# A nanobody against a cell division protein from Eubacteriales

One arginine stood out on the mostly helical binding site of our target, a Eubacteriales protein involved in cell division. It hydrogen-bonded to the backbone of the nanobody's CDR3 loop while hydrophobic side chains rested against it.

The target sequence was: MIKQNLFQEADTYRDRLKTARAIPADERASLDRYFRIGLSYSSNALEGNALTLEETKLLLVKGTVSGEKPLKAYLEVVGHANAYDYMLSCARDPQAAPTEDMIKKLHFLFYQKIDLDSAGVYRDMPVYIPGTEYIPPLSEDVPHLMSHFIDQIQSSAATLHPIERAAMALKRLLDIHPFTDGNGRTGRLLMNYLLIRDGYSAVSISPDRKEAYVKALIEAQTRKNPDPFIELIAQCVLDTEKDYCRLLKLED

The starting nanobody was: QVQLQESGGGLVQAGGSLRLSCTYSGQDFSEYIMGWFRQAPGKERETVATISGRGNHQQYADAVKGRFTISRDNAKDTVYLEMNSLKPEDTAVYYCASQSTDFFDPLKRNWGQGTQVTVSS

Structure prediction before any mutation:
């Protein structure tokens, strides 16, 4: 009920943006850069990266390292931006499809400067997530679960609303937890790949929603109750679409 | 709600054979990845073999390749481990496990109680 209303409202904004999309190529490139920076900031902040939006912008636009954060924080920002570029190129390629290799490459591009040996490689040891009772699968199950997960993404296109499908893809990647680190950033890039393929804009989950995001994720992972998580993602889609409309002066 | 019951363990001479069975009680057996695991005294539990829900993909530990065969019968809600050319180092408690994969369900692994396999030299 609530999620269906959010889907309908998000689709109204998607269709408005699609109809009005006689945007010059240079203006579209500017919007792509704007959201490239914004997603690198927000997705890293959800994972505890303390770089501000301004520090993120300076790094990605000017190559300026500002602030006194650990090196890893800056590498995460650059890595996310590189992985985002690959995600966007795949989303715009009609021949591309979600595959294990795509997910591994998203992670590789994100993580290669942080730890090359782990980048794009499924974990071979147990992992534990602080703050939750959820325990990810054994590492030897990861390849089977990831293969099955790809089949589920593909088969659900016929039966699920695109936002629901993308939200469940993010959640299931986080459930499997296939990498030693970087699962959240990789999963949100995969979610955005799916959304952009289905005609939505790139979607940011605001750091201000972190507590609600984590709570909804844990509920979905430990109980058969994914709706709060799906509804949070749908609200983020809607909020982002409203920002696009405002930036393009299409509404109000 | 998912229960797993192993059977078929026992004492066997080196070079012999055993067939383990595991009955699954629950719904939608074909939606579950099934596996056999083992734990020898003083060692960590390790994967022996896994099988996809439809039975068309199997994976084996290197130590058992060519000797063990995992299979399933989805009409009987049962998974099997056929163990041939048994060695003393195969001595362990063997566990059946199920892994949920339904997209809207939590990922969850369920374990059987285990069955002892002892291979005498």
């Amino acid at each position: 009920m609530i999620k269906q209303n959010l889907f309908q409202e998000a689709d109204t904004y998607r269709d408005r943006l699609k109809t009005a999309r006689a945007i010059p190529a240079d203006e579209r490139a500017s919007l792509d850069r704007y959201f490239r920076i914004g997603l690198s900031y927000s997705s890293n902040a959800l994972e505890g990266n303390a770089l501000t939006l301004e520090e993120t912008k300076l790094l990605l636009v000017k190559g300026t390292v500002s602030g006194e954060k650990p090196l890893k924080a800056y590498l995460e920002v650059v890595g996310h931006a590189n992985a985002y570029d690959y995600m966007l190129s795949c989303a715009r390629d009609p021949q591309a499809a979600p595959t294990e290799d795509m997910i591994k490459k998203l992670h590789f591009l994100f993580y290669q400067k942080i730890d090359l040996d782990s980048a794009g490689v499924y974990r071979d040891m147990p992992v534990y997530i602080p703050g939750t009772e959820y325990i990810p699968p054994l590492s030897e199950d990861v390849p089977h679960l990831m293969s099955h997960f790809i089949d589920q993404i593909q088969s659900s296109a016929a039966t699920l609303h695109p936002i629901e499908r993308a939200a469940m893809a993010l959640k299931r990647l986080l459930d499997i937890h296939p990498f030693t680190d970087g699962n959240g950033r990789t999963g949100r890039l995969l979610m955005n790949y799916l959304l952009i393929r289905d005609g939505y804009s790139a979607v940011s989950i605001s750091p201000d929603r972190k507590e609600a995001y984590v709570k909804a994720l844990i509920e979905a992972q430990t109980r058969k109750n994914p709706d709060p998580f799906i509804e949070l993602i749908a609200q983020c889609v809607l909020d982002t679409e409203k920002d696009y409309c405002r930036l393009l002066k299409l509404e109000d | 709600q998912v229960q797993l019951q192993e059977s078929g363990g026992g004492l066997v001479q080196a070079g012999g054979s055993l067939r383990l069975s595991c009955t699954y009680s629950g719904q939608d057996f074909s939606e579950y990845i099934m596996g056999w695991f083992r734990q020898a005294p003083g060692k960590e539990r390790e994967t022996v073999a896994t099988i996809s829900g439809r039975g068309n993909h199997q994976q084996y530990a290197d130590a058992v390749k060519g000797r063990f065969t995992i299979s399933r019968d989805n009409a009987k809600d049962t998974v099997y481990l056929e163990m041939n050319s048994l060695k003393p180092e195969d001595t362990a408690v063997y566990y059946c496990a199920s892994q949920s994969t339904d997209f809207f369900d939590p990922l969850k692994r369920n374990w059987g109680q285990g069955t002892q396999v002892t291979v005498s030299s």

That arginine was target Arg172; numbering runs sequentially along each chain, not by an antibody scheme. All structures and binding effects here were computed, and none was measured. Each step was compared with the best design so far, the parent sequence.

## 1. Pro106 to Phe and Arg109 to Asn

The binder with Pro106 to Phe and Arg109 to Asn was predicted to bind far less avidly than the parent sequence. In CDR3, Pro106 had rested against target Gln221, Arg223 and Lys224, and Arg109 had formed a salt bridge with target Asp141. The variant could not be placed reliably, and neither substitution could be blamed alone.

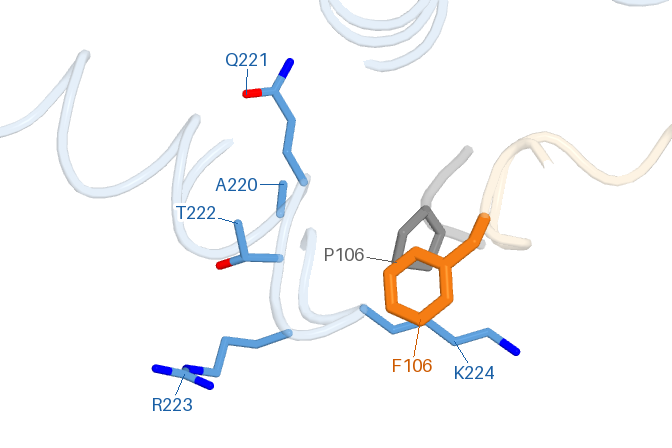
Pro106 to Phe is shown with the old side chain gray, the new one orange, and target residues Ala220 through Lys224 blue. Throughout, dashed lines are the polar contacts of just the one model drawn; the text counts only contacts that most of the models share.

## 2. Leu107 to Phe

Leu107 to Phe made the modelled nanobody bind far worse. This CDR3 leucine had nestled against target Arg172, Asp175 and Ile176. No trustworthy complex emerged with phenylalanine, perhaps because its rigid ring was too large for the space.

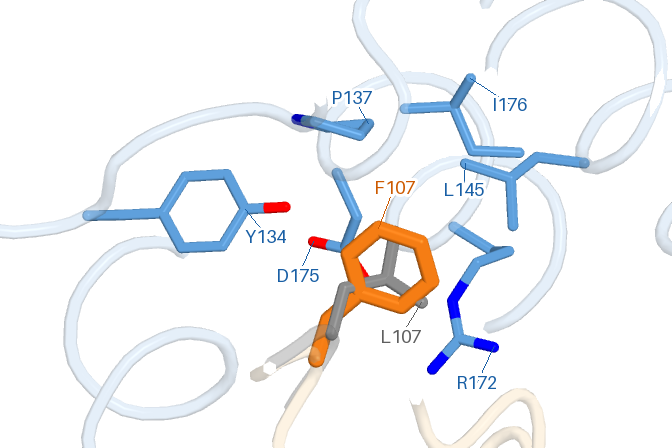
Leu107 to Phe is shown beside target Arg172, Asp175 and Ile176.

## 3. Arg109 to Ser

Arg109 to Ser gave what was predicted to be a much poorer binder, with no dependable position on the target. Serine is short and neutral, so losing the salt bridge to target Asp141 was a plausible cause.

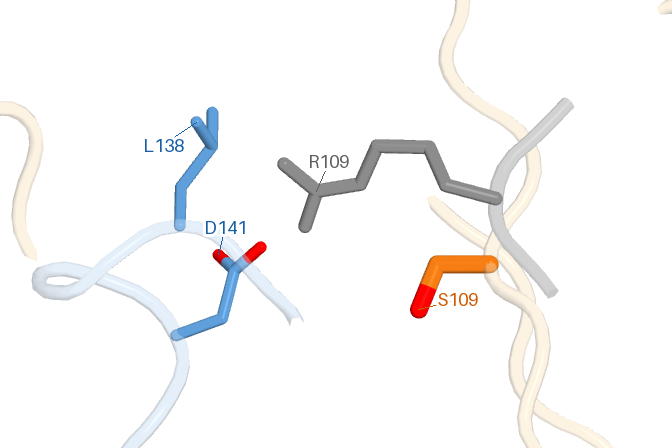
Arg109 to Ser appears with target Leu138 and Asp141.

## 4. Asp105 to Glu

The computed affinity conferred by Asp105 to Glu exceeded that of the parent sequence, and the substitution was carried forward. Both CDR3 acids formed a salt bridge with target Lys224 and a backbone hydrogen bond to Arg172. Elsewhere, binder Ile33, Phe37 and Gln99 gained contacts while Phe103 and Phe104 lost some. The longer side chain may have let the nanobody settle differently without breaking the charge pair.

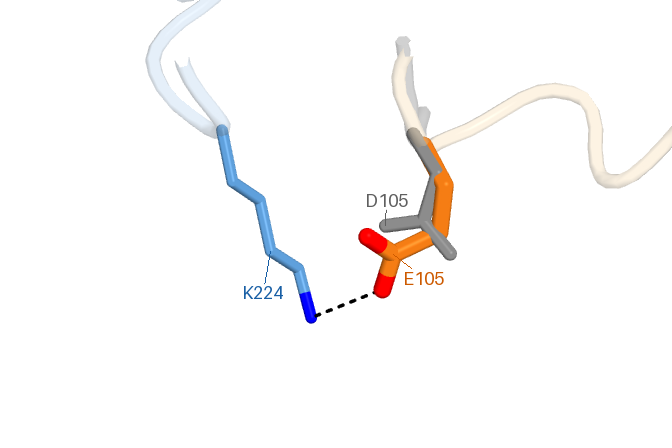
Asp105 to Glu is drawn beside target Lys224.

## 5. Thr101 to Val

Thr101 to Val seemed to hurt predicted binding. In CDR3, valine kept threonine's contact with target His148 and its backbone hydrogen bonds to Gln152 and Arg172, but the contacts gained in step 4 gave way to others. These side chains are similar in shape, which suggested that the hydroxyl mattered.

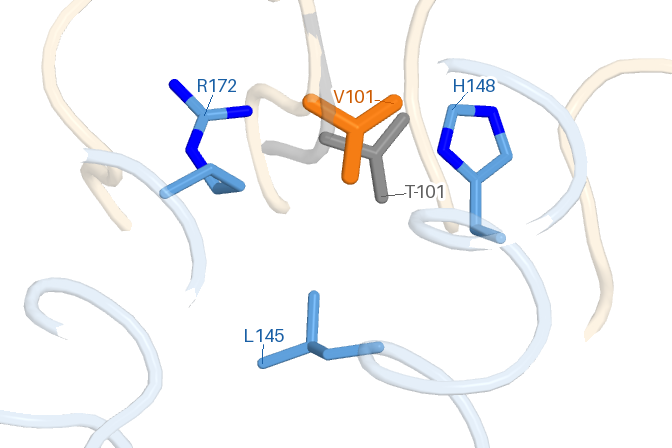
Thr101 to Val is shown among target Leu145, His148 and Arg172.

## 6. Ser52 to Leu

The Ser52 to Leu variant was predicted to be affinity-lowering. This CDR2 serine had only grazed target His144. Leucine pressed against it, while binder Gln99 lost touch with target Asp141, so the added bulk may have nudged the interface out of position.

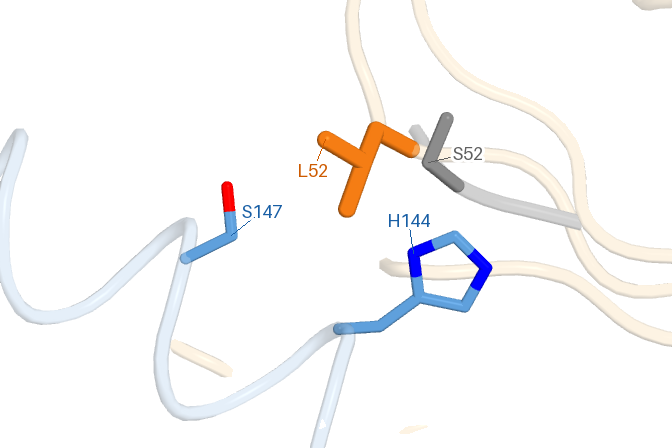
Ser52 to Leu appears with target His144 and Ser147.

## 7. Phe104 to Leu

The binder with Phe104 to Leu was expected to bind far less avidly than the parent sequence. The CDR3 ring had covered target Leu160 and Met168, and without it no convincing arrangement was found. Leucine, though hydrophobic, probably covered too little of this patch.

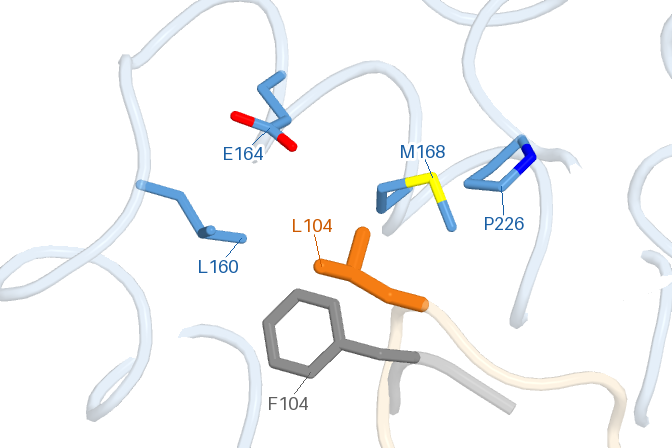
Phe104 to Leu is drawn with target Leu160, Glu164, Met168 and Pro226.

## 8. Phe103 to Val

Phe103 to Val made computed binding far worse. This neighbouring ring had lain among target Phe149, Gln152, Met168 and Arg172. The variant's placement was uncertain, but a small valine would presumably have left much of that pocket empty.

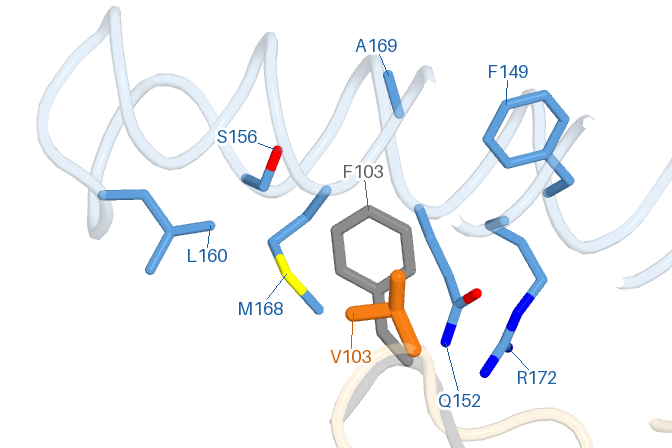
Phe103 to Val is shown among target Phe149, Gln152, Met168 and Arg172.

## 9. Phe103 to Trp and Arg109 to Tyr

Phe103 to Trp with Arg109 to Tyr yielded a poorer predicted binder than the parent sequence. Tryptophan kept phenylalanine's partners and also reached target Ile153, Ser156, Leu160 and Ala169. Tyrosine traded the salt bridge with target Asp141 for a hydrogen bond and lost contact with Leu138. The fuller pocket was not enough to carry the pair.

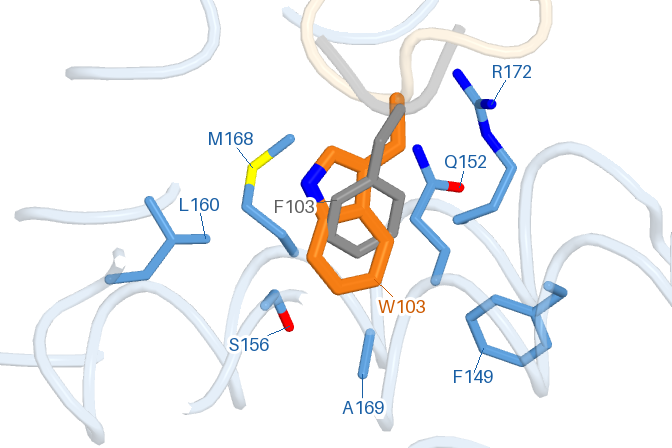
Phe103 to Trp appears among target Phe149, Ser156, Leu160, Met168 and Ala169.

## 10. Arg109 to Tyr

The modelled affinity conferred by Arg109 to Tyr alone trailed far behind that of the parent sequence. Tyrosine left target Leu138 and Asp141 to hydrogen-bond with His144, and framework Thr47 switched from target Glu140 to Asp141. The milder setback in step 9 suggested that Trp103 had partly compensated there.

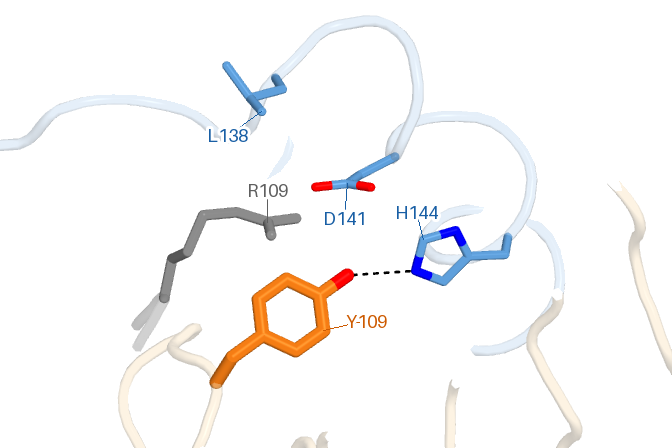
Arg109 to Tyr is drawn with target Leu138, Asp141 and His144.

## 11. His57 to Asp and Asp102 to Arg

His57 to Asp together with Asp102 to Arg seemed to help predicted binding, and both were kept. In CDR2, histidine had scarcely reached target His144, whereas aspartate lay against it and formed a hydrogen bond. In CDR3, position 102 retained its backbone hydrogen bond to target Arg172 despite the charge reversal. The new bond was a possible explanation, but neither substitution was tested alone.

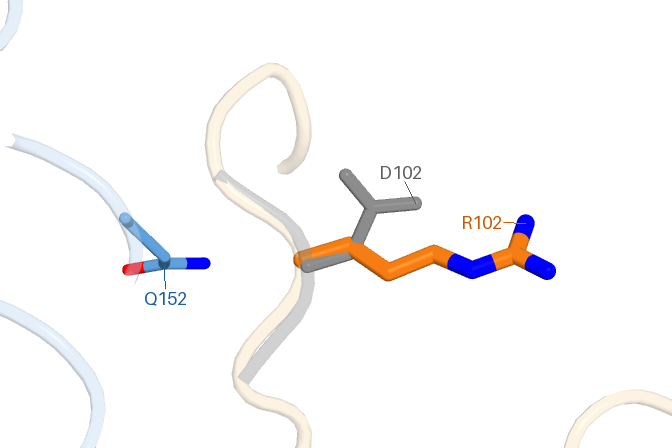
Asp102 to Arg is shown near target Gln152.

## 12. Gly53 to Val

The Gly53 to Val variant was computed to be affinity-enhancing and became the parent sequence. This CDR2 glycine had made no lasting contact, while valine leaned on target His148. A compact hydrophobic group apparently covered available ring surface at no cost to other contacts.

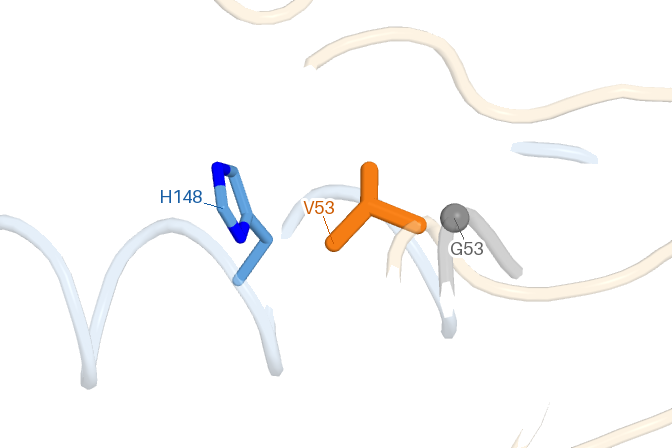
Gly53 to Val appears beside target His148.

## 13. Leu107 to Lys

The binder with Leu107 to Lys was predicted to bind much less avidly than the parent sequence. Leucine had sat among target Pro137, Arg172, Asp175 and Ile176, and lysine gave no reliable complex. Burying a positive charge beside Arg172 was probably costly, even with Asp175 nearby.

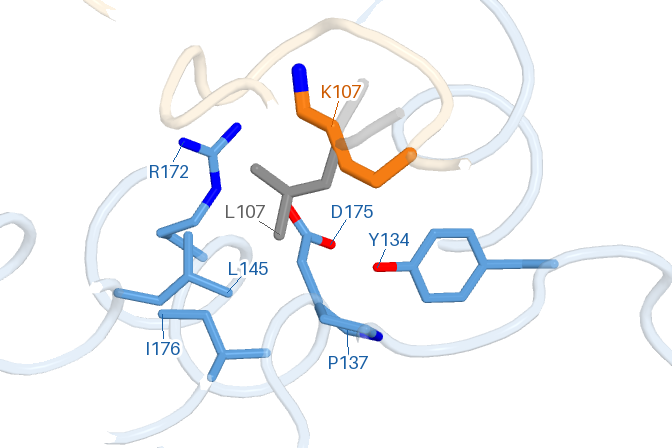
Leu107 to Lys is overlaid on the parent's pose, with target Pro137, Arg172, Asp175 and Ile176.

## 14. Thr101 to Leu

Thr101 to Leu made the modelled nanobody bind far worse. Leucine reached target Leu145 but gave up the hydrogen bond that threonine made to His148 in this parent, and binder Gln99 lost target Asp141 and Leu145. Like valine, it lacked a hydroxyl, and crowding may have added to the cost.

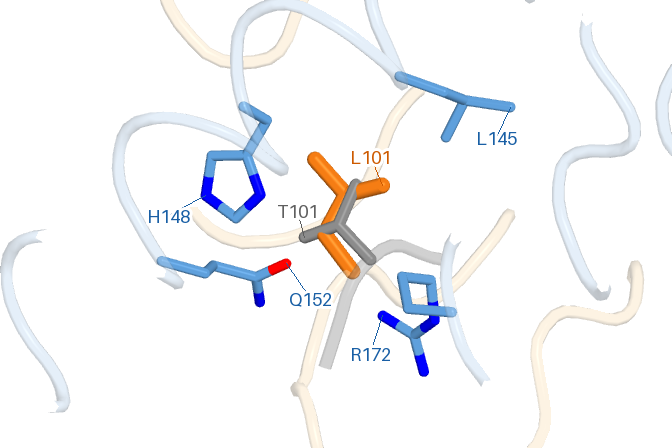
Thr101 to Leu is drawn among target Leu145, His148, Gln152 and Arg172.

## 15. Thr50 to Ile and Arg109 to Gly

Thr50 to Ile with Arg109 to Gly produced a far poorer predicted binder, whose placement was unresolved. Isoleucine could not supply the CDR2 threonine's hydrogen bond to target His144, nor glycine the salt bridge to Asp141. Earlier steps made position 109 a suspect, though the effects were not separated.

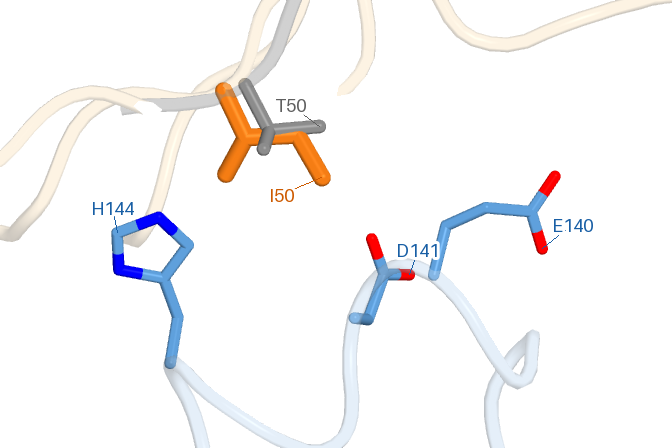
Thr50 to Ile is shown with target Glu140, Asp141 and His144.

## 16. Pro106 to Gln

The predicted affinity conferred by Pro106 to Gln trailed that of the parent sequence. Glutamine exchanged proline's packing against target Gln221, Arg223 and Lys224 for a hydrogen bond to the Gln221 backbone, and binder Glu105 lost its salt bridge to Lys224. Proline's rigidity may have held that acid in place.

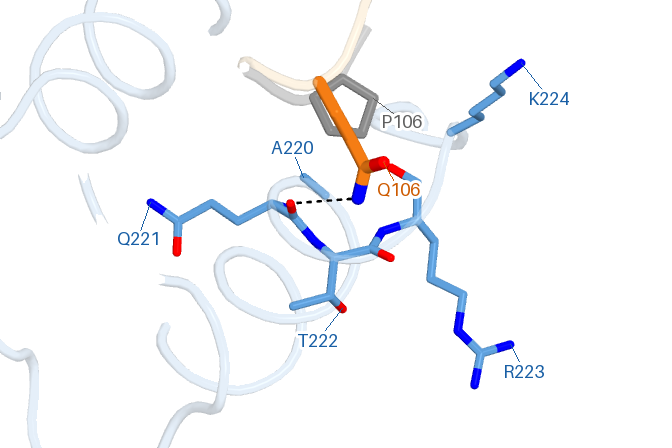
Pro106 to Gln appears beside target Gln221, Arg223 and Lys224.

## What this target wanted

The best design came from step 12 and combined Gly53 to Val, His57 to Asp, Asp102 to Arg and Asp105 to Glu. It was predicted to bind far better than the start, with a confidently modelled interface.

Its sequence was: QVQLQESGGGLVQAGGSLRLSCTYSGQDFSEYIMGWFRQAPGKERETVATISVRGNDQQYADAVKGRFTISRDNAKDTVYLEMNSLKPEDTAVYYCASQSTRFFEPLKRNWGQGTQVTVSS

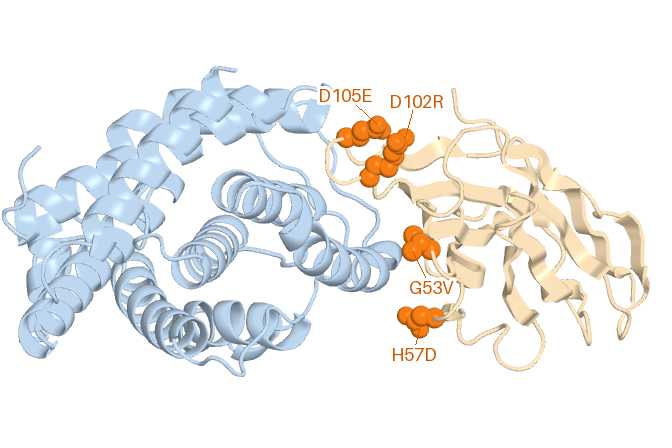
The final complex is shown with the target pale blue, the binder pale orange, and side chains that differ from the start as orange spheres.

The predictions favored a CDR3 whose backbone engaged target Arg172, with aromatic rings at binder positions 103 and 104 over the patch around target Met168, and leucine at 107. They favored salt bridges from binder Glu105 to target Lys224 and from Arg109 to Asp141, along with proline at 106 and a small, hydroxyl-bearing threonine at 101. In CDR2, they favored valine at 53 against target His148, and aspartate at 57 near His144, at least alongside binder Arg102.

They disfavored removing the binder's charge at 109, shrinking either aromatic residue, putting a ring or positive charge at 107, and placing leucine at 52 or 101. The gains in predicted binding came when the central CDR3 interactions stayed intact and contacts grew around them.